# A nanobody on the helical face of an Hpt domain

The binder covered a mostly helical surface of an Hpt domain-containing protein from Spirochaetota, where hydrophobic side chains lie among lysines and small polar residues. The structures were modeled, so every binding effect here is a prediction and not a measurement.

Target: MMLQFWTMNNPAYPFIENLDEVLERLGGNKALLMKLLGKFGTAYRESGAELIRLLREGQREEAYRLVHSIKGVSSNLGIGALYRSAIELEQKMKSGAYDPLLPETVAFCAELDVTLKYL

Starting nanobody: QVQLQESGGGLVQPGGSLRLSCAASGRIFDFDSASWFRQAPGKEREFVAVAHVLLDDLFYADSVQGRFTVSRDDAKNTVYLQMNSLKPEDTAVYYCAIDALTPGDRPVRYWGQGTQVTVSA

Predicted starting complex, target first:
């Protein structure tokens, strides 16, 4: 029953994978996790649109840095689906593919929107 | 690998100040946060403060908000904790931790060895 306490009373964080490991890194501090997720939401709320704009304007370095940042925070906070989509997009960018219509770009923006919906 | 060493601890009277330093040796590939934790005798280790690089913000435990300031100097691979208005309840071993991105899927956490802070009349 103790193991299910989190799933029964958890605020809807279905996008976080390995929640116990994320909390352990935070010293078990749930309030800190909520603050970090809140900051994620405000920091990246417009980032899907910003990424598309950067790609359309040919601002490759800025686009890469944005994806790289979101990849890192997603890993840190356990946002697994967004993290995996960021890896795939980053790999395409490293190969020279900077395209707002690329399947990996579309998938990344979709996962970001899903995550932001809960924040 | 990365090794962390804290310094700046000591004995101080209530209301006093200390500045802790945490120097990293070795190569840090990327890091996304630098944190301070503390552990008082008989208690579990607890979060104190974090300088979160990727979120570009600072976060504090409620018990230290307004009294402690975390900062970092990336050029020196050093994290600082400025502790003001110290109270006996702040007595603990203070640990720094750095979360670093690696080529792997998860951040790797490195811990320091700890430095003692004692606040006593």
């Amino acid at each position: 029953m103790m193991l299910q306490f989190w799933t029964m009373n958890n605020p809807a964080y279905p996008f976080i994978e390995n929640l116990d490991e994320v909390l352990e890194r935070l010293g078990g501090n749930k309030a800190l996790l909520m603050k970090l997720l809140g900051k994620f939401g405000t920091a990246y709320r417009e980032s899907g649109a910003e990424l598309i704009r950067l790609l359309r304007e040919g601002q490759r370095e800025e686009a890469y840095r944005l994806v790289h940042s979101i990849k890192g925070v997603s890993s840190n906070l356990g946002i697994g689906a967004l993290y995996r989509s960021a890896i795939e997009l980053e790999q395409k960018m490293k190969s020279g593919a900077y395209d707002p219509l690329l399947p990996e770009t579309v998938a990344f923006c979709a996962e970001l929107d899903v995550t932001l919906k809960y924040l | 690998q990365v090794q962390l060493q804290e310094s700046g601890g000591g004995l101080v009277q209530p209301g006093g100040s200390l500045r802790l330093s945490c120097a990293a040796s070795g190569r840090i590939f990327d890091f996304d946060s630098a944190s301070w934790f503390r552990q008082a005798p008989g208690k579990e280790r607890e979060f104190v403060a974090v300088a979160h690089v990727l979120l570009d913000d600072l976060f504090y435990a409620d018990s230290v908000q307004g009294r402690f300031t975390v900062s970092r100097d990336d050029a020196k691979n050093t994290v600082y904790l400025q502790m003001n208005s110290l109270k006996p309840e702040d007595t603990a071993v203070y640990y720094c931790a750095i979360d670093a991105l690696t080529p792997g899927d998860r951040p790797v956490r490195y811990w320091g060895q700890g430095t003692q802070v004692t606040v006593s009349a």

Numbering is sequential along each chain and follows no antibody scheme. Each mutant was built on, and compared with, the best design so far, called the baseline.

## CDR2 and the neighboring CDR3 contacts

The first mutant combined H52→W and R106→L. In CDR2, H52 had packed on target L36 and hydrogen-bonded to N76; in CDR3, R106 had formed a salt bridge with target E21. When the pair was introduced, predicted binding declined. No reliable pose emerged, leaving either mutation a possible cause.

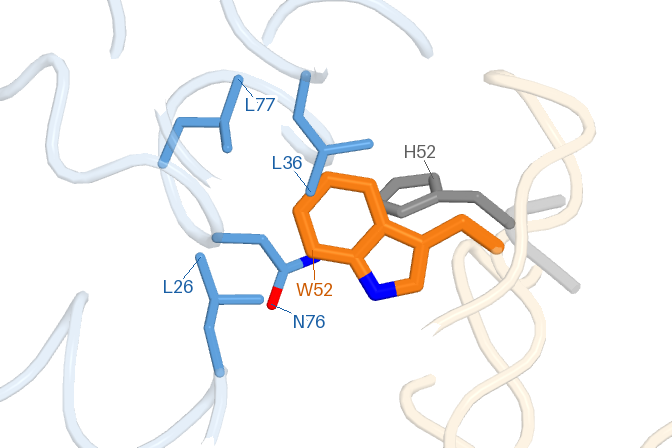
H52→W near target L26, L36 and N76, with the old side chain gray, the new one orange and target residues blue. Throughout, dashed lines are the polar contacts of just the one model drawn; the discussion ignores those that don't recur across predictions.

L55→Y and F59→L altered CDR2 residues that both lay against target L36 and K39, with L55 also reaching F40 and V73, and F59 reaching L32 and K35. The binder was predicted to bind less readily. Its placement was uncertain, but reshaping both side chains may have spoiled a close hydrophobic fit.

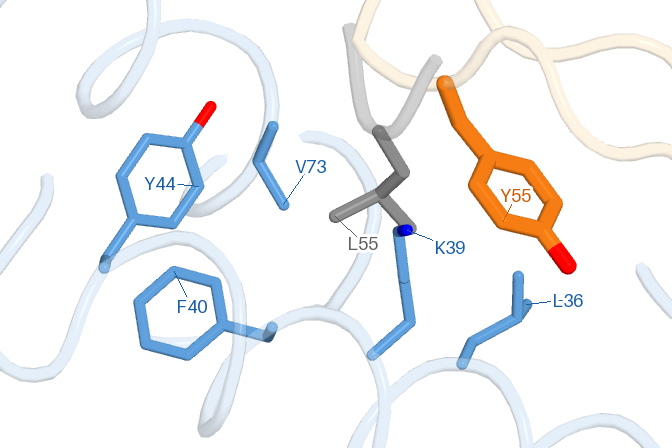
L55→Y overlaid on the baseline pose, near target L36, K39, F40 and V73.

L54→G removed a CDR2 side chain that had rested on target G72 and V73. It was computed to be unfavorable for binding, and gave no dependable pose. Glycine sacrifices packing and loosens a loop, either of which could have mattered in this background.

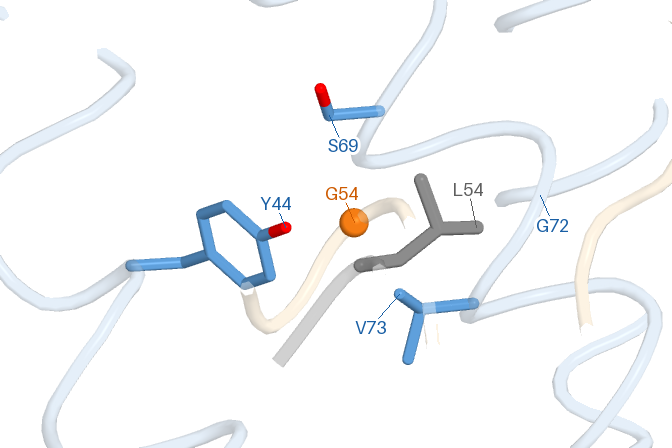
L54→G beside target Y44, S69, G72 and V73.

D99→N neutralized a CDR3 residue that only grazed target R25 and N76. If tested, this mutant would be expected to trail the baseline. The model could not place it with confidence; weaker attraction to the target's arginine was one possible reason.

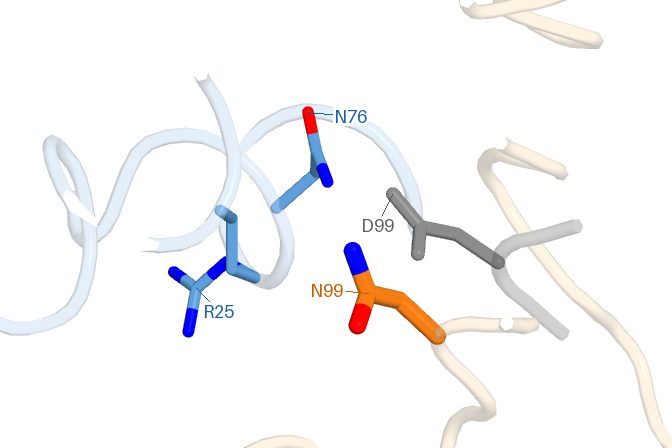
D99→N beside target R25 and N76.

D57→S shortened a CDR2 residue that had packed and formed a salt bridge with target K39. The prediction was a probable wash. Serine kept the packing without the bridge, and binder D105 lost a backbone hydrogen bond to target S75. The charge pair appeared dispensable, but the baseline stood.

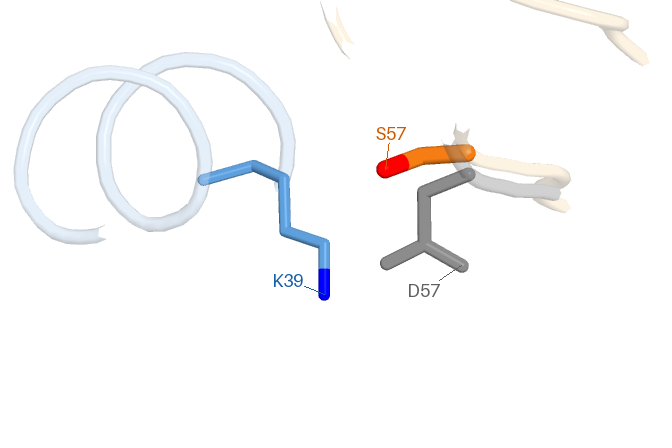
D57→S beside target K39.

L54→I and F59→P changed the binder's contacts with target G72 and V73 and with the L32–K39 stretch, respectively. With both introduced, modeled binding fell, and the pose was unresolved. Proline may have distorted the backbone, although its effect could not be separated from isoleucine's.

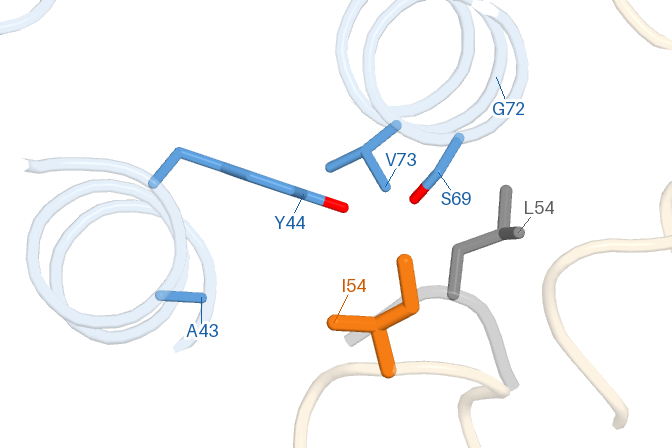
L54→I near target Y44, S69, G72 and V73.

## CDR3 at target R25

R109→Q replaced an arginine that had packed on target R25 and hydrogen-bonded to its backbone. The binder was predicted to bind far more readily, and this mutant became the baseline. Glutamine kept both interactions. Binder D99 gained a salt bridge to R25, while R106 lost its bridge to target E21 and P107 its packing on S75. Removing a positive charge beside the target's arginine probably relieved repulsion.

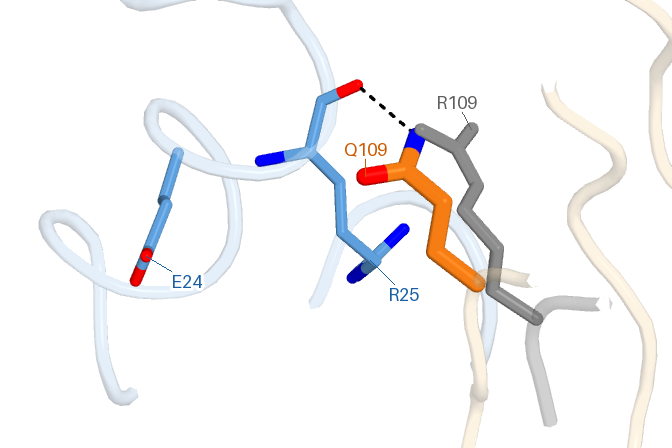
R109→Q beside target E24 and R25.

## The hydrophobic patch around target L36

H52→F and L55→I were paired. The histidine had contacted target L36 and N76, and the leucine the patch from L36 to V73. The combination was predicted to be strongly unfavorable and yielded no trustworthy pose. Phenylalanine cannot make histidine's hydrogen bond, and isoleucine branches closer to the backbone; either may have hurt.

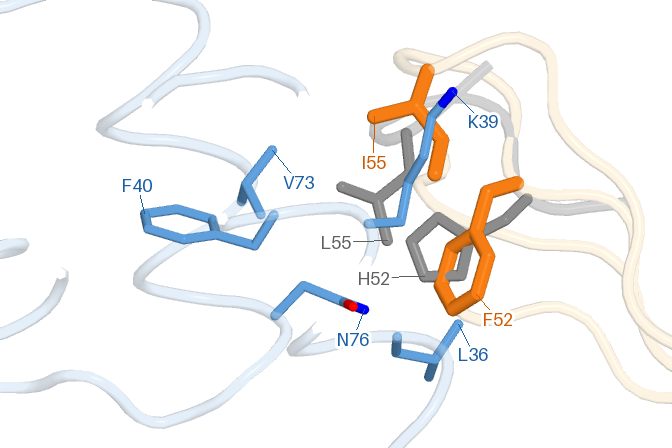
L55→I and H52→F overlaid on the baseline pose, near target L36, F40, V73 and N76.

L55→Y returned with R106→V, replacing the leucine on that same patch and an arginine that now only brushed target E21. This mutant would be expected to finish far behind the baseline. No convincing pose was found. Tyrosine at 55 had now featured in two setbacks, suggesting a poor fit, though it was never tried alone.

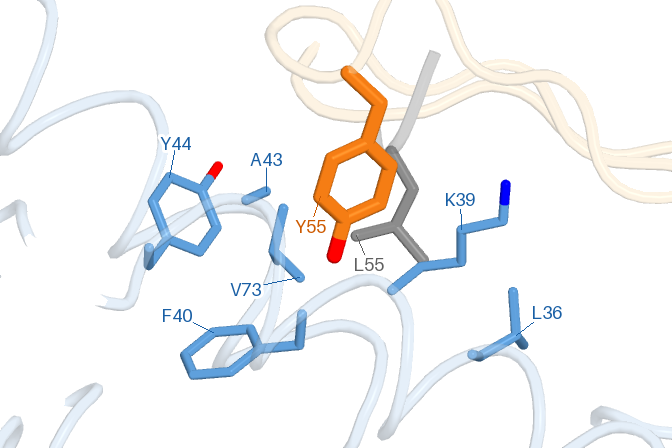
L55→Y near target L36, K39, F40 and V73.

## CDR1 and CDR2 along target H68–N76

D32→L accompanied L54→G. In CDR1, D32 had scarcely reached target N76, while L54 had covered G72, V73 and N76. The modeled verdict was a probable improvement, and both were carried forward.

Binder L32 now packed on target G72, and the G54 backbone hydrogen-bonded to target Y44. Elsewhere, binder D30 gained a hydrogen bond to H68, H52 traded L36 for V73, and D105 packed on K71; the binder's Y60 backbone bond to K35 and its D99 bridge to R25 disappeared. Since L54→G alone had hurt an earlier baseline, the new leucine may have compensated by taking over G72.

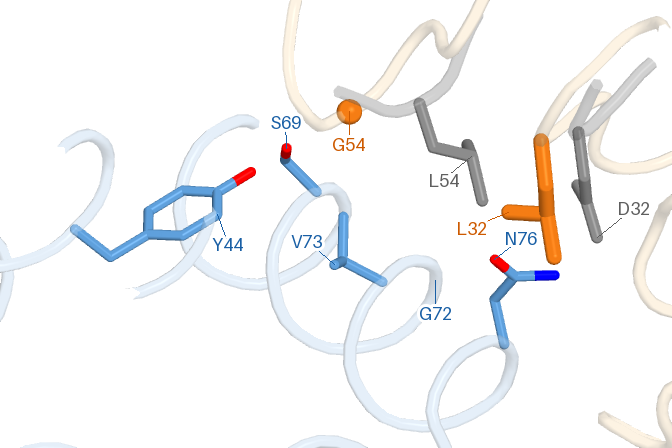
L54→G and D32→L near target Y44, G72, V73 and N76.

D30→S and F59→Y changed the CDR1 partner of target H68 and the ring lying across target L32, K35, L36 and K39. On their introduction, predicted binding dropped sharply. Serine hardly reached H68, tyrosine kept only the target's leucines, and binder D62 lost its salt bridge to K35. These losses apparently outweighed new contacts from binder H52 to L36 and D99 to N76.

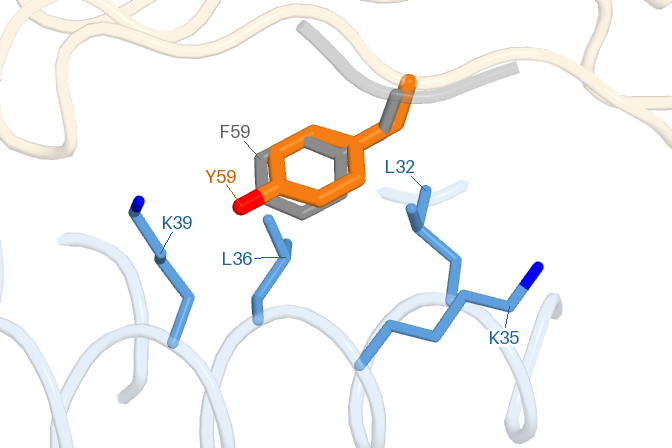
F59→Y beside target L32, K35, L36 and K39.

D30→Y and Q109→Y replaced the binder's hydrogen-bonding partners for target H68 and the R25 backbone. The binder was predicted to bind much less readily, with no well-defined pose. Either site may have been unable to accommodate a bulky ring.

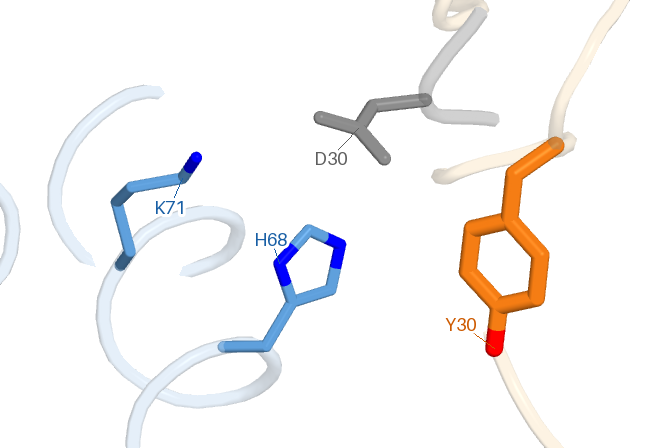
D30→Y overlaid on the baseline pose, near target H68 and K71.

D30→P and L55→T altered the H68 contact again, along with the leucine on the target's hydrophobic patch. The pair was computed to be highly unfavorable and could not be positioned reliably. Proline has no side-chain hydrogen-bonding group, and threonine offers less nonpolar surface, so both were plausible causes.

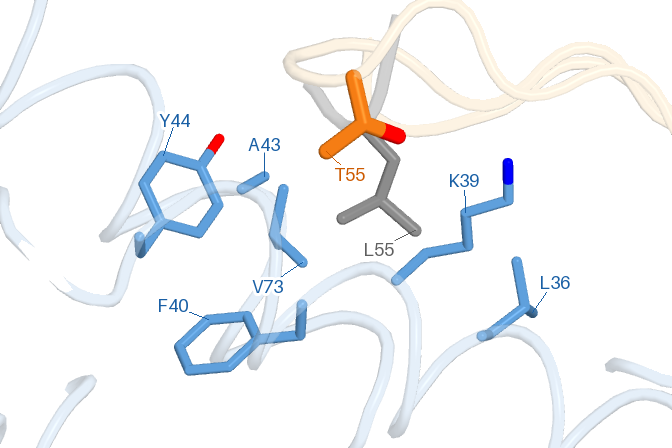
L55→T near target L36, K39, F40 and V73.

V50→M and G54→H enlarged two CDR2 residues: V50 had been at the fringe of target L32, and G54 had bonded through its backbone to target Y44. If tested, this mutant should come out ahead, according to the prediction, and it became the baseline. Methionine packed on target L36, and histidine on S69 and V73 in place of the Y44 bond. Binder Y60 regained its backbone bond to K35, while L55 left L36. Fuller packing probably helped, though neither mutation was isolated.

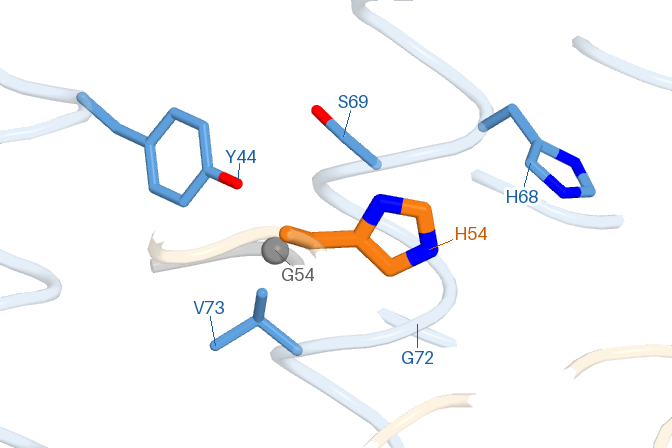
G54→H near target Y44, H68, S69 and V73.

## The rims at target K39 and Y83

D57→W and P107→T replaced the salt-bridge partner of target K39 and a CDR3 proline that skimmed target R25, S75 and Y83. The prediction was a probable impairment. Tryptophan packed on K35 and K39 without the bridge, and threonine packed on R25 and N76 and hydrogen-bonded to S75 and the N76 backbone. Despite further gains elsewhere, binder F47 lost target N29, F59 lost K39, and Y60 lost its bond to K35. Because serine at 57 had been tolerated, disturbed neighbors seemed a likelier cause than the missing charge.

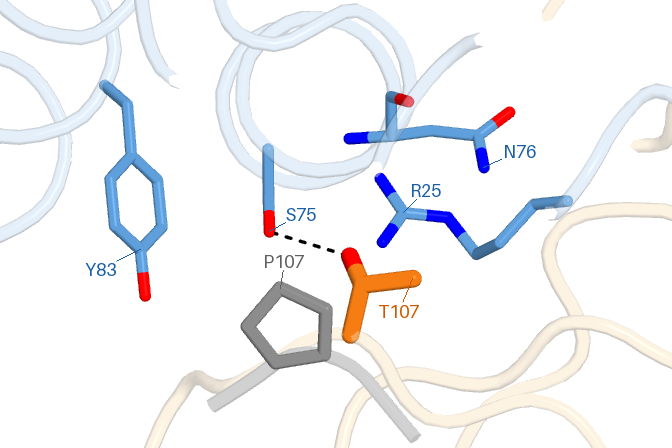
P107→T beside target R25, S75, N76 and Y83.

R106→Y changed a residue that by now only glanced off target Y83. Modeled binding held steady, and the baseline was retained. Tyrosine made equally marginal contact, suggesting that this position contributed little.

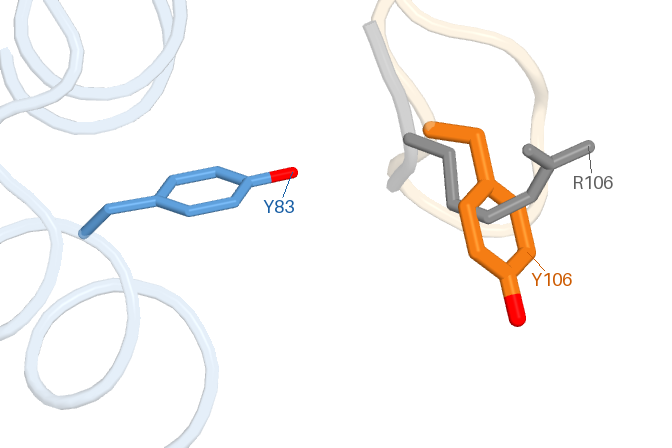
R106→Y beside target Y83.

## The assembled interface

The best design carried D32→L, V50→M, L54→H and R109→Q. It had a confidently modeled interface and was predicted to bind far better than the starting nanobody.

Final nanobody: QVQLQESGGGLVQPGGSLRLSCAASGRIFDFLSASWFRQAPGKEREFVAMAHVHLDDLFYADSVQGRFTVSRDDAKNTVYLQMNSLKPEDTAVYYCAIDALTPGDRPVQYWGQGTQVTVSA

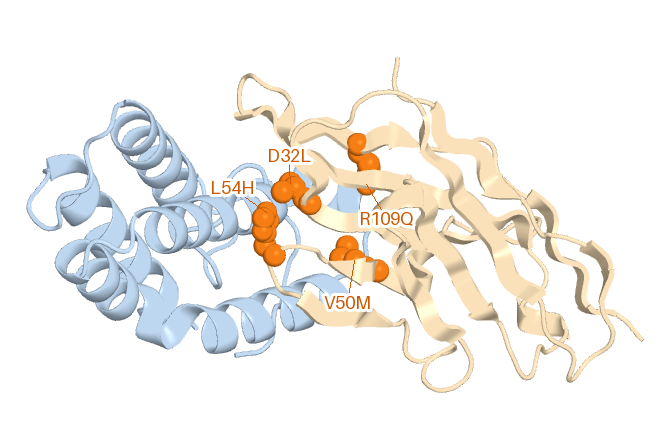
The final complex, with the target pale blue, the binder pale orange and side chains that differ from the start as orange spheres.

The predictions favored a hydrophobic center: binder M50, L55 and F59 over target L32, L36, K39 and V73, with binder L32 on G72 and H54 on S69 and V73. Framework F37 and F47 extended this cover across target L26–L32. Polar partners surrounded it, with binder H52 at N76, D62 at K35, and D30 and D105 at K71, D30 also bonding to H68. The clearest single gain came from neutral glutamine at 109, facing target R25.

The predictions disfavored arginine at 109, asparagine at 99 in the starting design, and glycine at 54 without leucine at 32. Every mutant that replaced binder D30, H52, L55 or F59 fell behind, although always with a second mutation present. Serine at 57 and tyrosine at 106 were tolerated, but added contacts were not enough when established packing was lost.